A proline, flanked by a lysine and an arginine, marks the point where a loop runs into a helix on this target, a DUF4160 domain-containing protein from Gammaproteobacteria. The binder is a nanobody, numbered sequentially along its chain. Every structure here is computed, and every verdict on binding comes from a prediction, not an experiment.

Target: MPASIVSPPVFLSSAMVALVQWLHYTVPMPTISRLQNCTITMYAADHQPPHFHVRMRDGREALIVIDTLSVLSGSIKPRELAEALAWAGANIPTLTAKWQELNP

Starting nanobody: QVQLVQSGGGLVQAGGSLRLSCAASVRDAIILVMGWYRQAPGKQRELVADINFIGNTDYADSGKGRFTISRDNAKNTVYLQMNRLKPEDTAVYYCHAIVFGDGLSDAWGQGTQVTVSS

The site spans target loop residues L69 to V71 and G74 to K77, and the helix from P78 to A86. Swaps always name binder residues. Each mutant is built on and compared with the incumbent, the best design so far, which is initially the starting nanobody.

The first mutant, D50W+T57I, changes CDR2 in a binder that has no reliable pose, and so no contacts to assign. It is predicted to bind more weakly. Its placement is also uncertain, leaving no structural explanation.

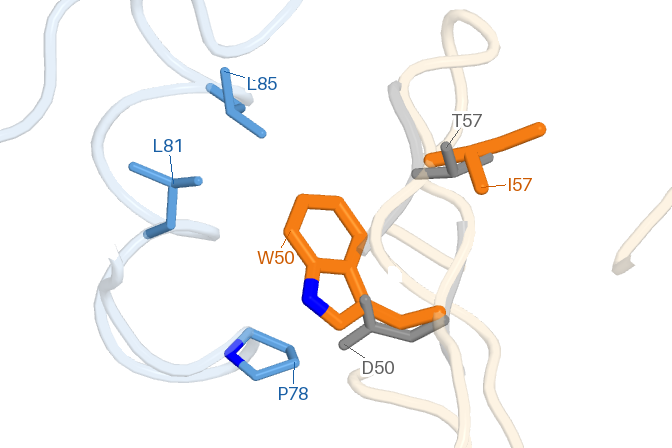
D50W+T57I near target P78, L81 and L85, with the old binder laid onto the new pose; old side chains are gray, new ones orange and target residues blue. Only one of the repeated predictions is pictured each time, with dashes for its possible hydrogen bonds; the description keeps to bonds found in a majority of the models.

T57I+F100Y pairs the same isoleucine with an added hydroxyl in CDR3, again with no known contacts beforehand. The calculation disfavors it. No dependable pose emerges to show why.

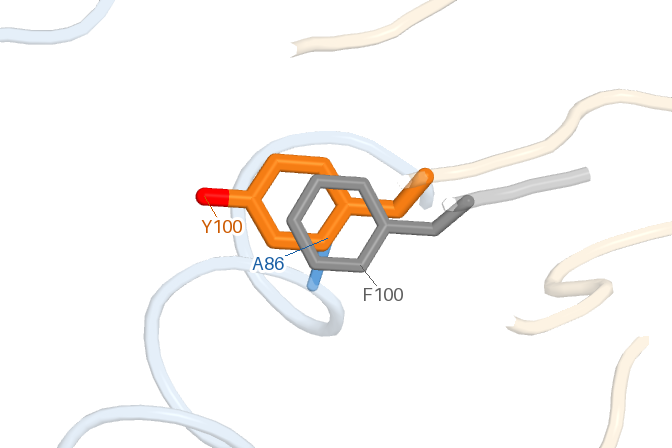
F100Y beside target A86.

I54S+N56T puts small hydroxyl-bearing residues at two CDR2 positions with no established partners. This mutant comes out far ahead in the prediction and becomes the incumbent. A pose now resolves, with S54 against target S70 and T56 against target P78. Smaller side chains may let CDR2 approach the target loop, though the swaps cannot be credited separately.

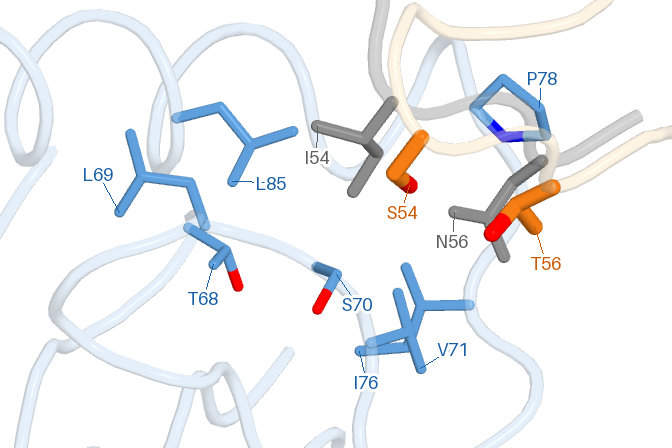
I54S+N56T with target S70, V71, P78 and their neighbors.

S54D+D58Y replaces that serine on target S70 and an aspartate that lies against target K77 and P78, forming a salt bridge with the lysine. A much weaker binder is expected. The pose becomes uncertain, plausibly because the charge pair is gone, or because a carboxylate suits the spot beside S70 poorly.

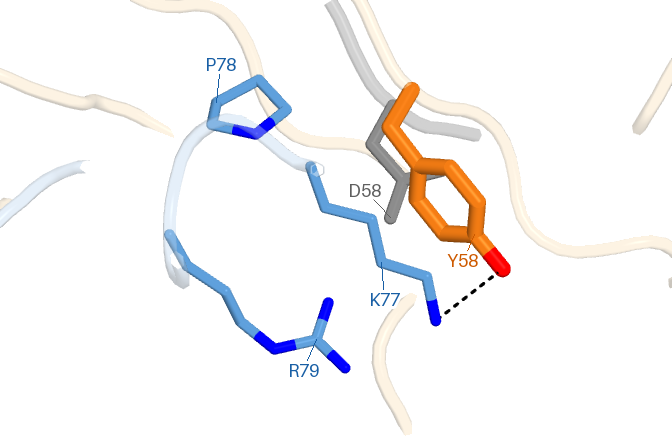
D58Y with target K77, P78 and R79.

In F53P+F100Y, the outgoing phenylalanines touch target L69 and L85 from CDR2 and target A86 from CDR3. The mutant falls behind in the prediction. It cannot be placed with confidence; proline may distort CDR2, or the tyrosine hydroxyl may be unwelcome near a nonpolar alanine.

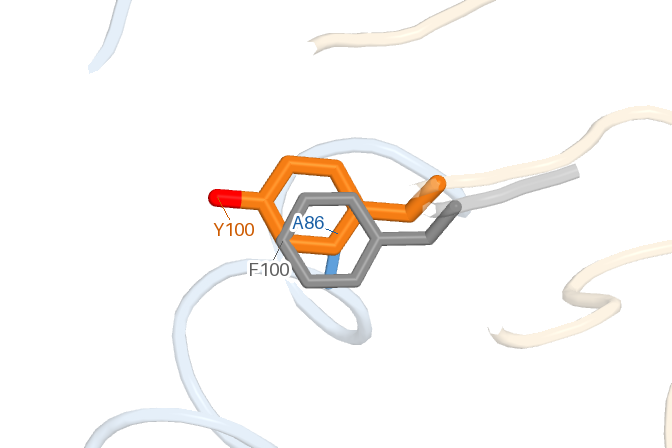
F100Y next to target A86.

V33L+I98T alters the CDR1 valine on target P78 and the CDR3 isoleucine on target R79 and A82. Predicted binding is far weaker, and no reliable pose remains. Threonine probably offers the helix too little nonpolar surface, although the longer leucine may contribute.

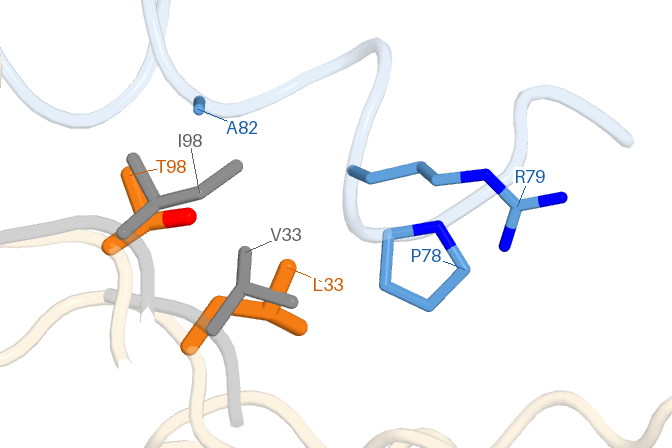
V33L+I98T with target P78, R79 and A82.

N52L+F100L changes a CDR2 asparagine that only grazes target P78 and L85, along with the phenylalanine on target A86. The calculation strongly favors it, and both swaps are carried forward. L52 settles against P78 and L85, while L100 keeps the A86 contact. Binder V33 gains target R79 and binder L104 gains target A82, as binder L32, F53 and T56 ease off A86, L85 and P78, respectively. Leucine likely suits the nonpolar patch better than an amide does, but its share is not isolated.

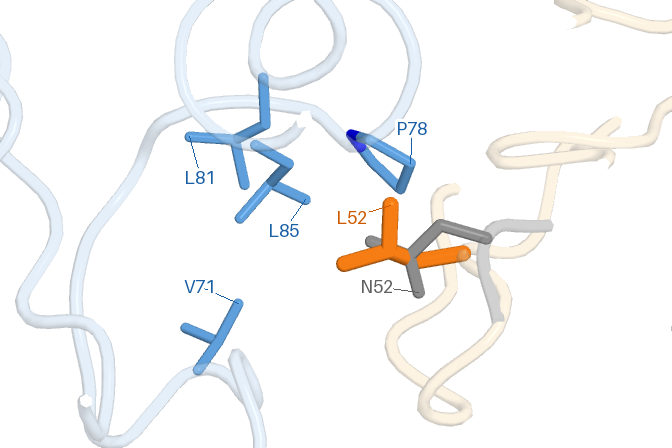
N52L among target V71, P78, L81 and L85.

S54Y+T56I enlarges the serine on target S70 and removes the hydroxyl from the threonine, which now rests on target V71. The mutant is expected to be a far weaker binder. Its pose is unresolved. Crowding at 54 is a reasonable guess, since designs with isoleucine or aspartate there also lack a clear pose.

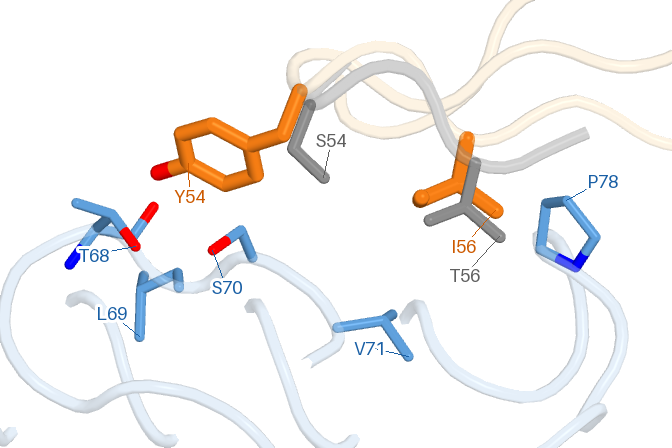
S54Y+T56I with target T68 to V71 and P78.

F53W+L104N swaps a phenylalanine that now just brushes target T68, L69 and L85, and a CDR3 leucine lying on target A82, E83 and A86. It comes out far behind in the prediction. Neither new residue holds a steady contact, and binder V33 loses target R79, although binder L32 picks up L85 and A86. The larger ring may fit badly, or asparagine may be too polar for the helix face.

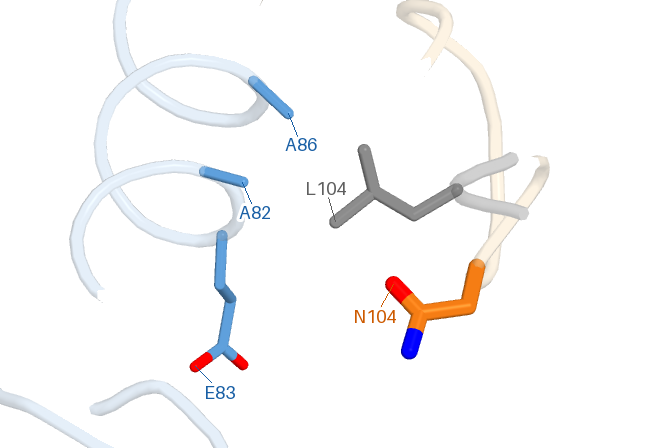
L104N with target A82, E83 and A86.

F53A+T56Y trims the same lightly engaged phenylalanine and puts a ring in place of the threonine on target V71. This mutant is predicted to bind more tightly and takes over as incumbent. Y56 spreads across target V71, I76, K77, P78 and L81 and hydrogen-bonds to the I76 backbone, while A53 has no lasting contact. Binder L32 regains target A86, and binder L104 leaves A82 and A86. The contacts suggest that tyrosine helps by filling the corner between loop and helix, though relief from trimming 53 may count too.

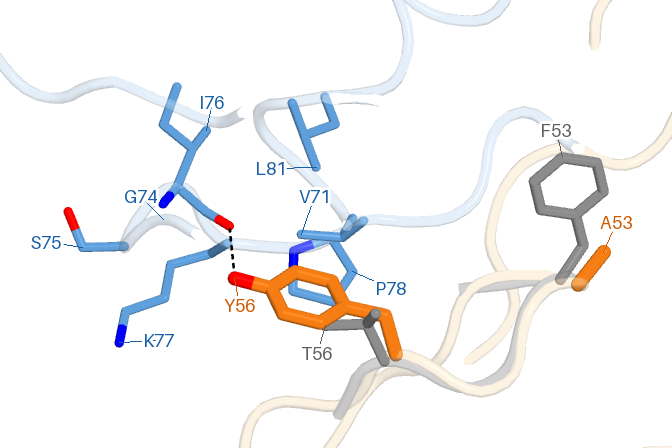
T56Y+F53A with target V71, G74 to P78, and L81.

D50E+I98A lengthens an aspartate that touches target P78 and holds R79 by both a salt bridge and a hydrogen bond to its backbone; it also shortens the isoleucine on R79 and A82. The calculation heavily disfavors the pair. E50 touches P78 and R79 and keeps the hydrogen bond, but not the salt bridge, and A98 loses steady contact. Binder V33 and L47 come off R79, and Y56 off I76. The arginine seems to need both a precisely placed charge and nonpolar support.

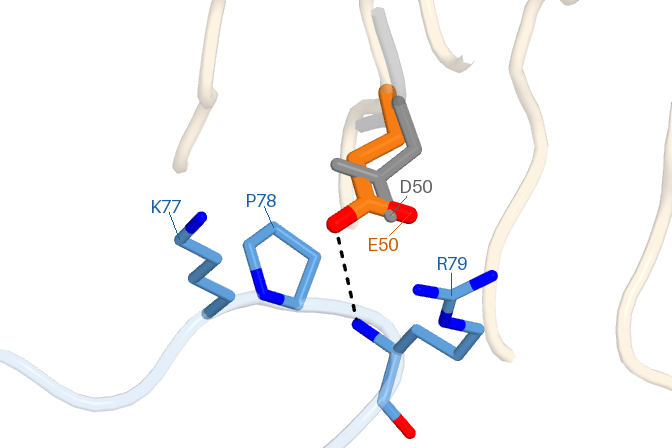
D50E with target K77, P78 and R79.

D50Y+T57N replaces that same anchor to target R79, plus a threonine that skims target P78. Binding is predicted to be much weaker. The pose shifts: Y50 lies on P78 and L81 and hydrogen-bonds to the I76 backbone, while N57 has no stable partner. Binder V33, L47 and L52 find new contacts, but V33 and L47 give up R79, and V33 also leaves P78. The new packing apparently cannot repay the lost hold on the arginine.

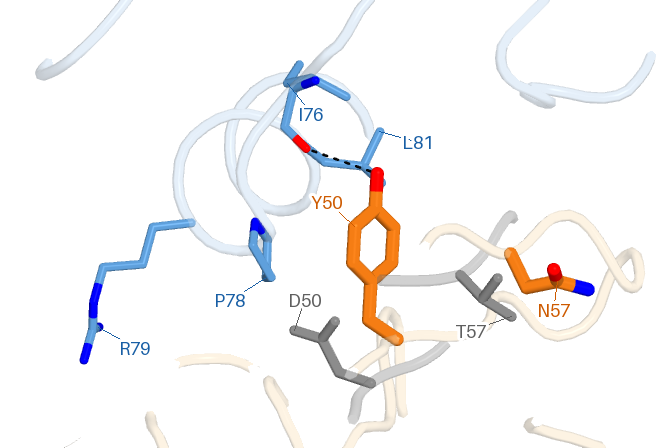
D50Y+T57N with target I76, P78, R79 and L81.

L32F+V33I enlarges two CDR1 residues, the leucine on target A82 and A86 and the valine on target P78 and R79. The prediction puts it well behind the incumbent. F32 trades A82 for L85, and I33 and binder L104 add A82, but binder L47 loses R79 and D50 loses its hydrogen bond to that residue's backbone. Extra bulk may push the binder out of register with the arginine.

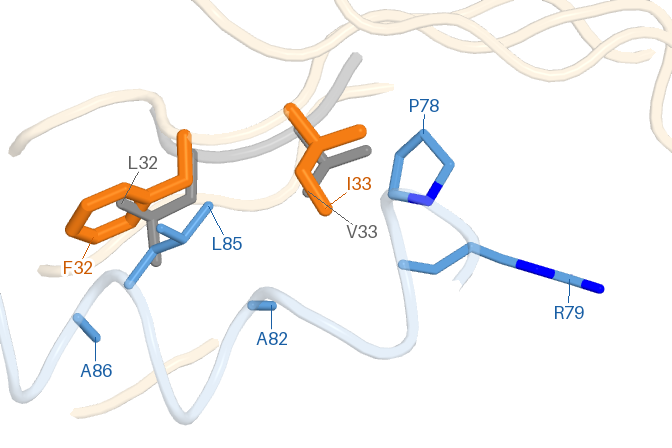
V33I+L32F with target P78, R79, A82, L85 and A86.

V33L+D58A changes that valine again, together with the aspartate that touches target P78 and now forms salt bridges with both K77 and R79. A weaker binder is expected. L33 keeps the valine's partners, but A58 retains only P78. Framework Y37 gains a hydrogen bond to R79, while binder L47 leaves R79, L32 leaves A82, and D50 loses its backbone hydrogen bond. The missing charge is a likely cost, and bulk at 33 again accompanies a disturbed D50.

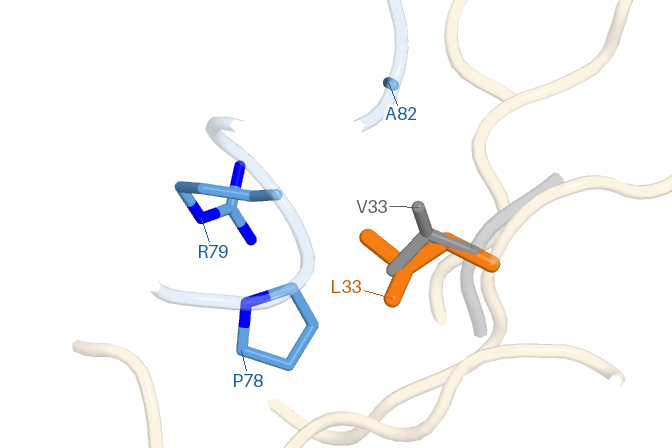
V33L with target P78, R79 and A82.

L32F+Y56F enlarges the leucine on target A82 and A86 and strips the hydroxyl from the tyrosine bonded to the target's I76 backbone. The calculation disfavors this mutant. F56 keeps only V71 and P78, and F32 again moves to L85 and A86. Binder L104 gains A82, but L47 loses R79 and L100 loses A86. The hydroxyl probably seats the ring against the loop, though the swap at 32 may share the cost.

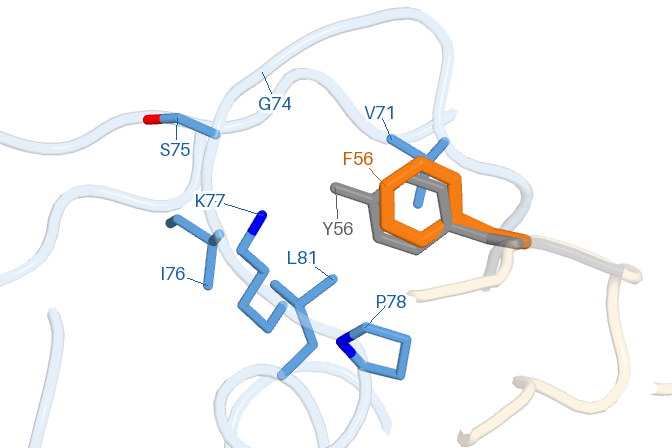
Y56F with target V71, G74 to P78, and L81.

L52D+Y56F removes the same hydroxyl and puts a charge in place of the leucine on target P78 and L85. It is predicted to bind far more weakly, and it has no trustworthy pose. Since the previous mutant keeps a pose with F56, the likelier cause is a carboxylate facing nonpolar surface.

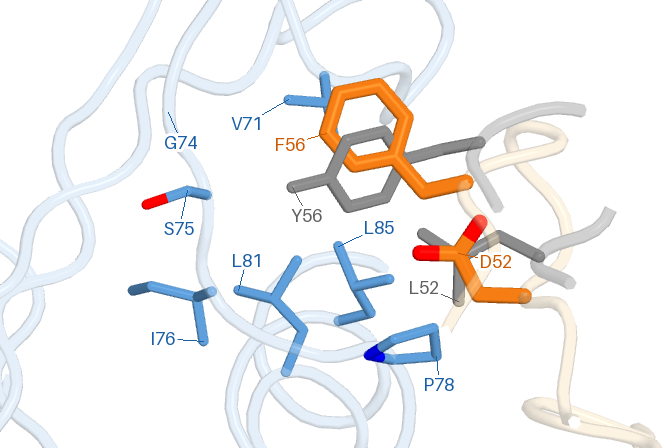
Y56F+L52D with target V71, G74 to I76, P78, L81 and L85.

The best design overall is the F53A+T56Y mutant, which differs from the start by N52L+F53A+I54S+N56Y+F100L. It has a confidently modelled interface and is predicted to bind far more tightly than the starting nanobody.

Final nanobody: QVQLVQSGGGLVQAGGSLRLSCAASVRDAIILVMGWYRQAPGKQRELVADILASGYTDYADSGKGRFTISRDNAKNTVYLQMNRLKPEDTAVYYCHAIVLGDGLSDAWGQGTQVTVSS

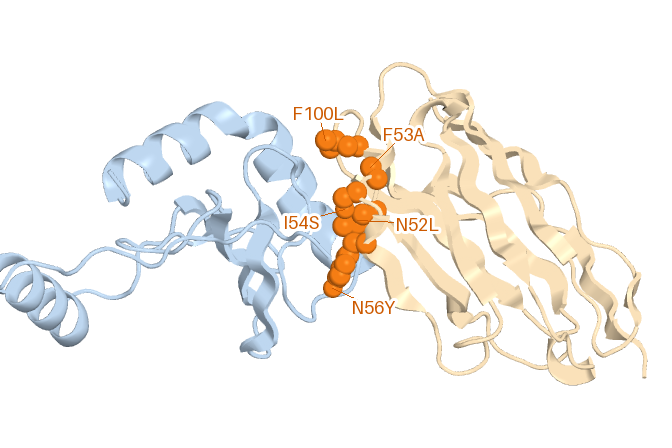
The whole final complex, target pale blue and binder pale orange, with side chains that differ from the start as orange spheres.

The predictions favor a binder that surrounds target P78 with nonpolar side chains and meets the neighboring K77 and R79 with acids. That means aspartates at binder 50 and 58, leucine at 52 against P78 and L85, and tyrosine at 56, with its ring in the corner between loop and helix and a hydrogen bond to the I76 backbone. A small serine at 54 suits target S70, and alanine suffices at 53. Along the helix, the calculation prefers medium-sized aliphatic residues: binder L32, V33, I98, L100 and L104, with framework L47 against R79.

Because the swaps come in pairs, these single-position preferences are inferences. The predictions argue against extra bulk at 32, 33 or 54, a charge at 52, a smaller or polar residue at 98, losing the hydroxyl at 56, and replacing either aspartate, even with glutamate at 50.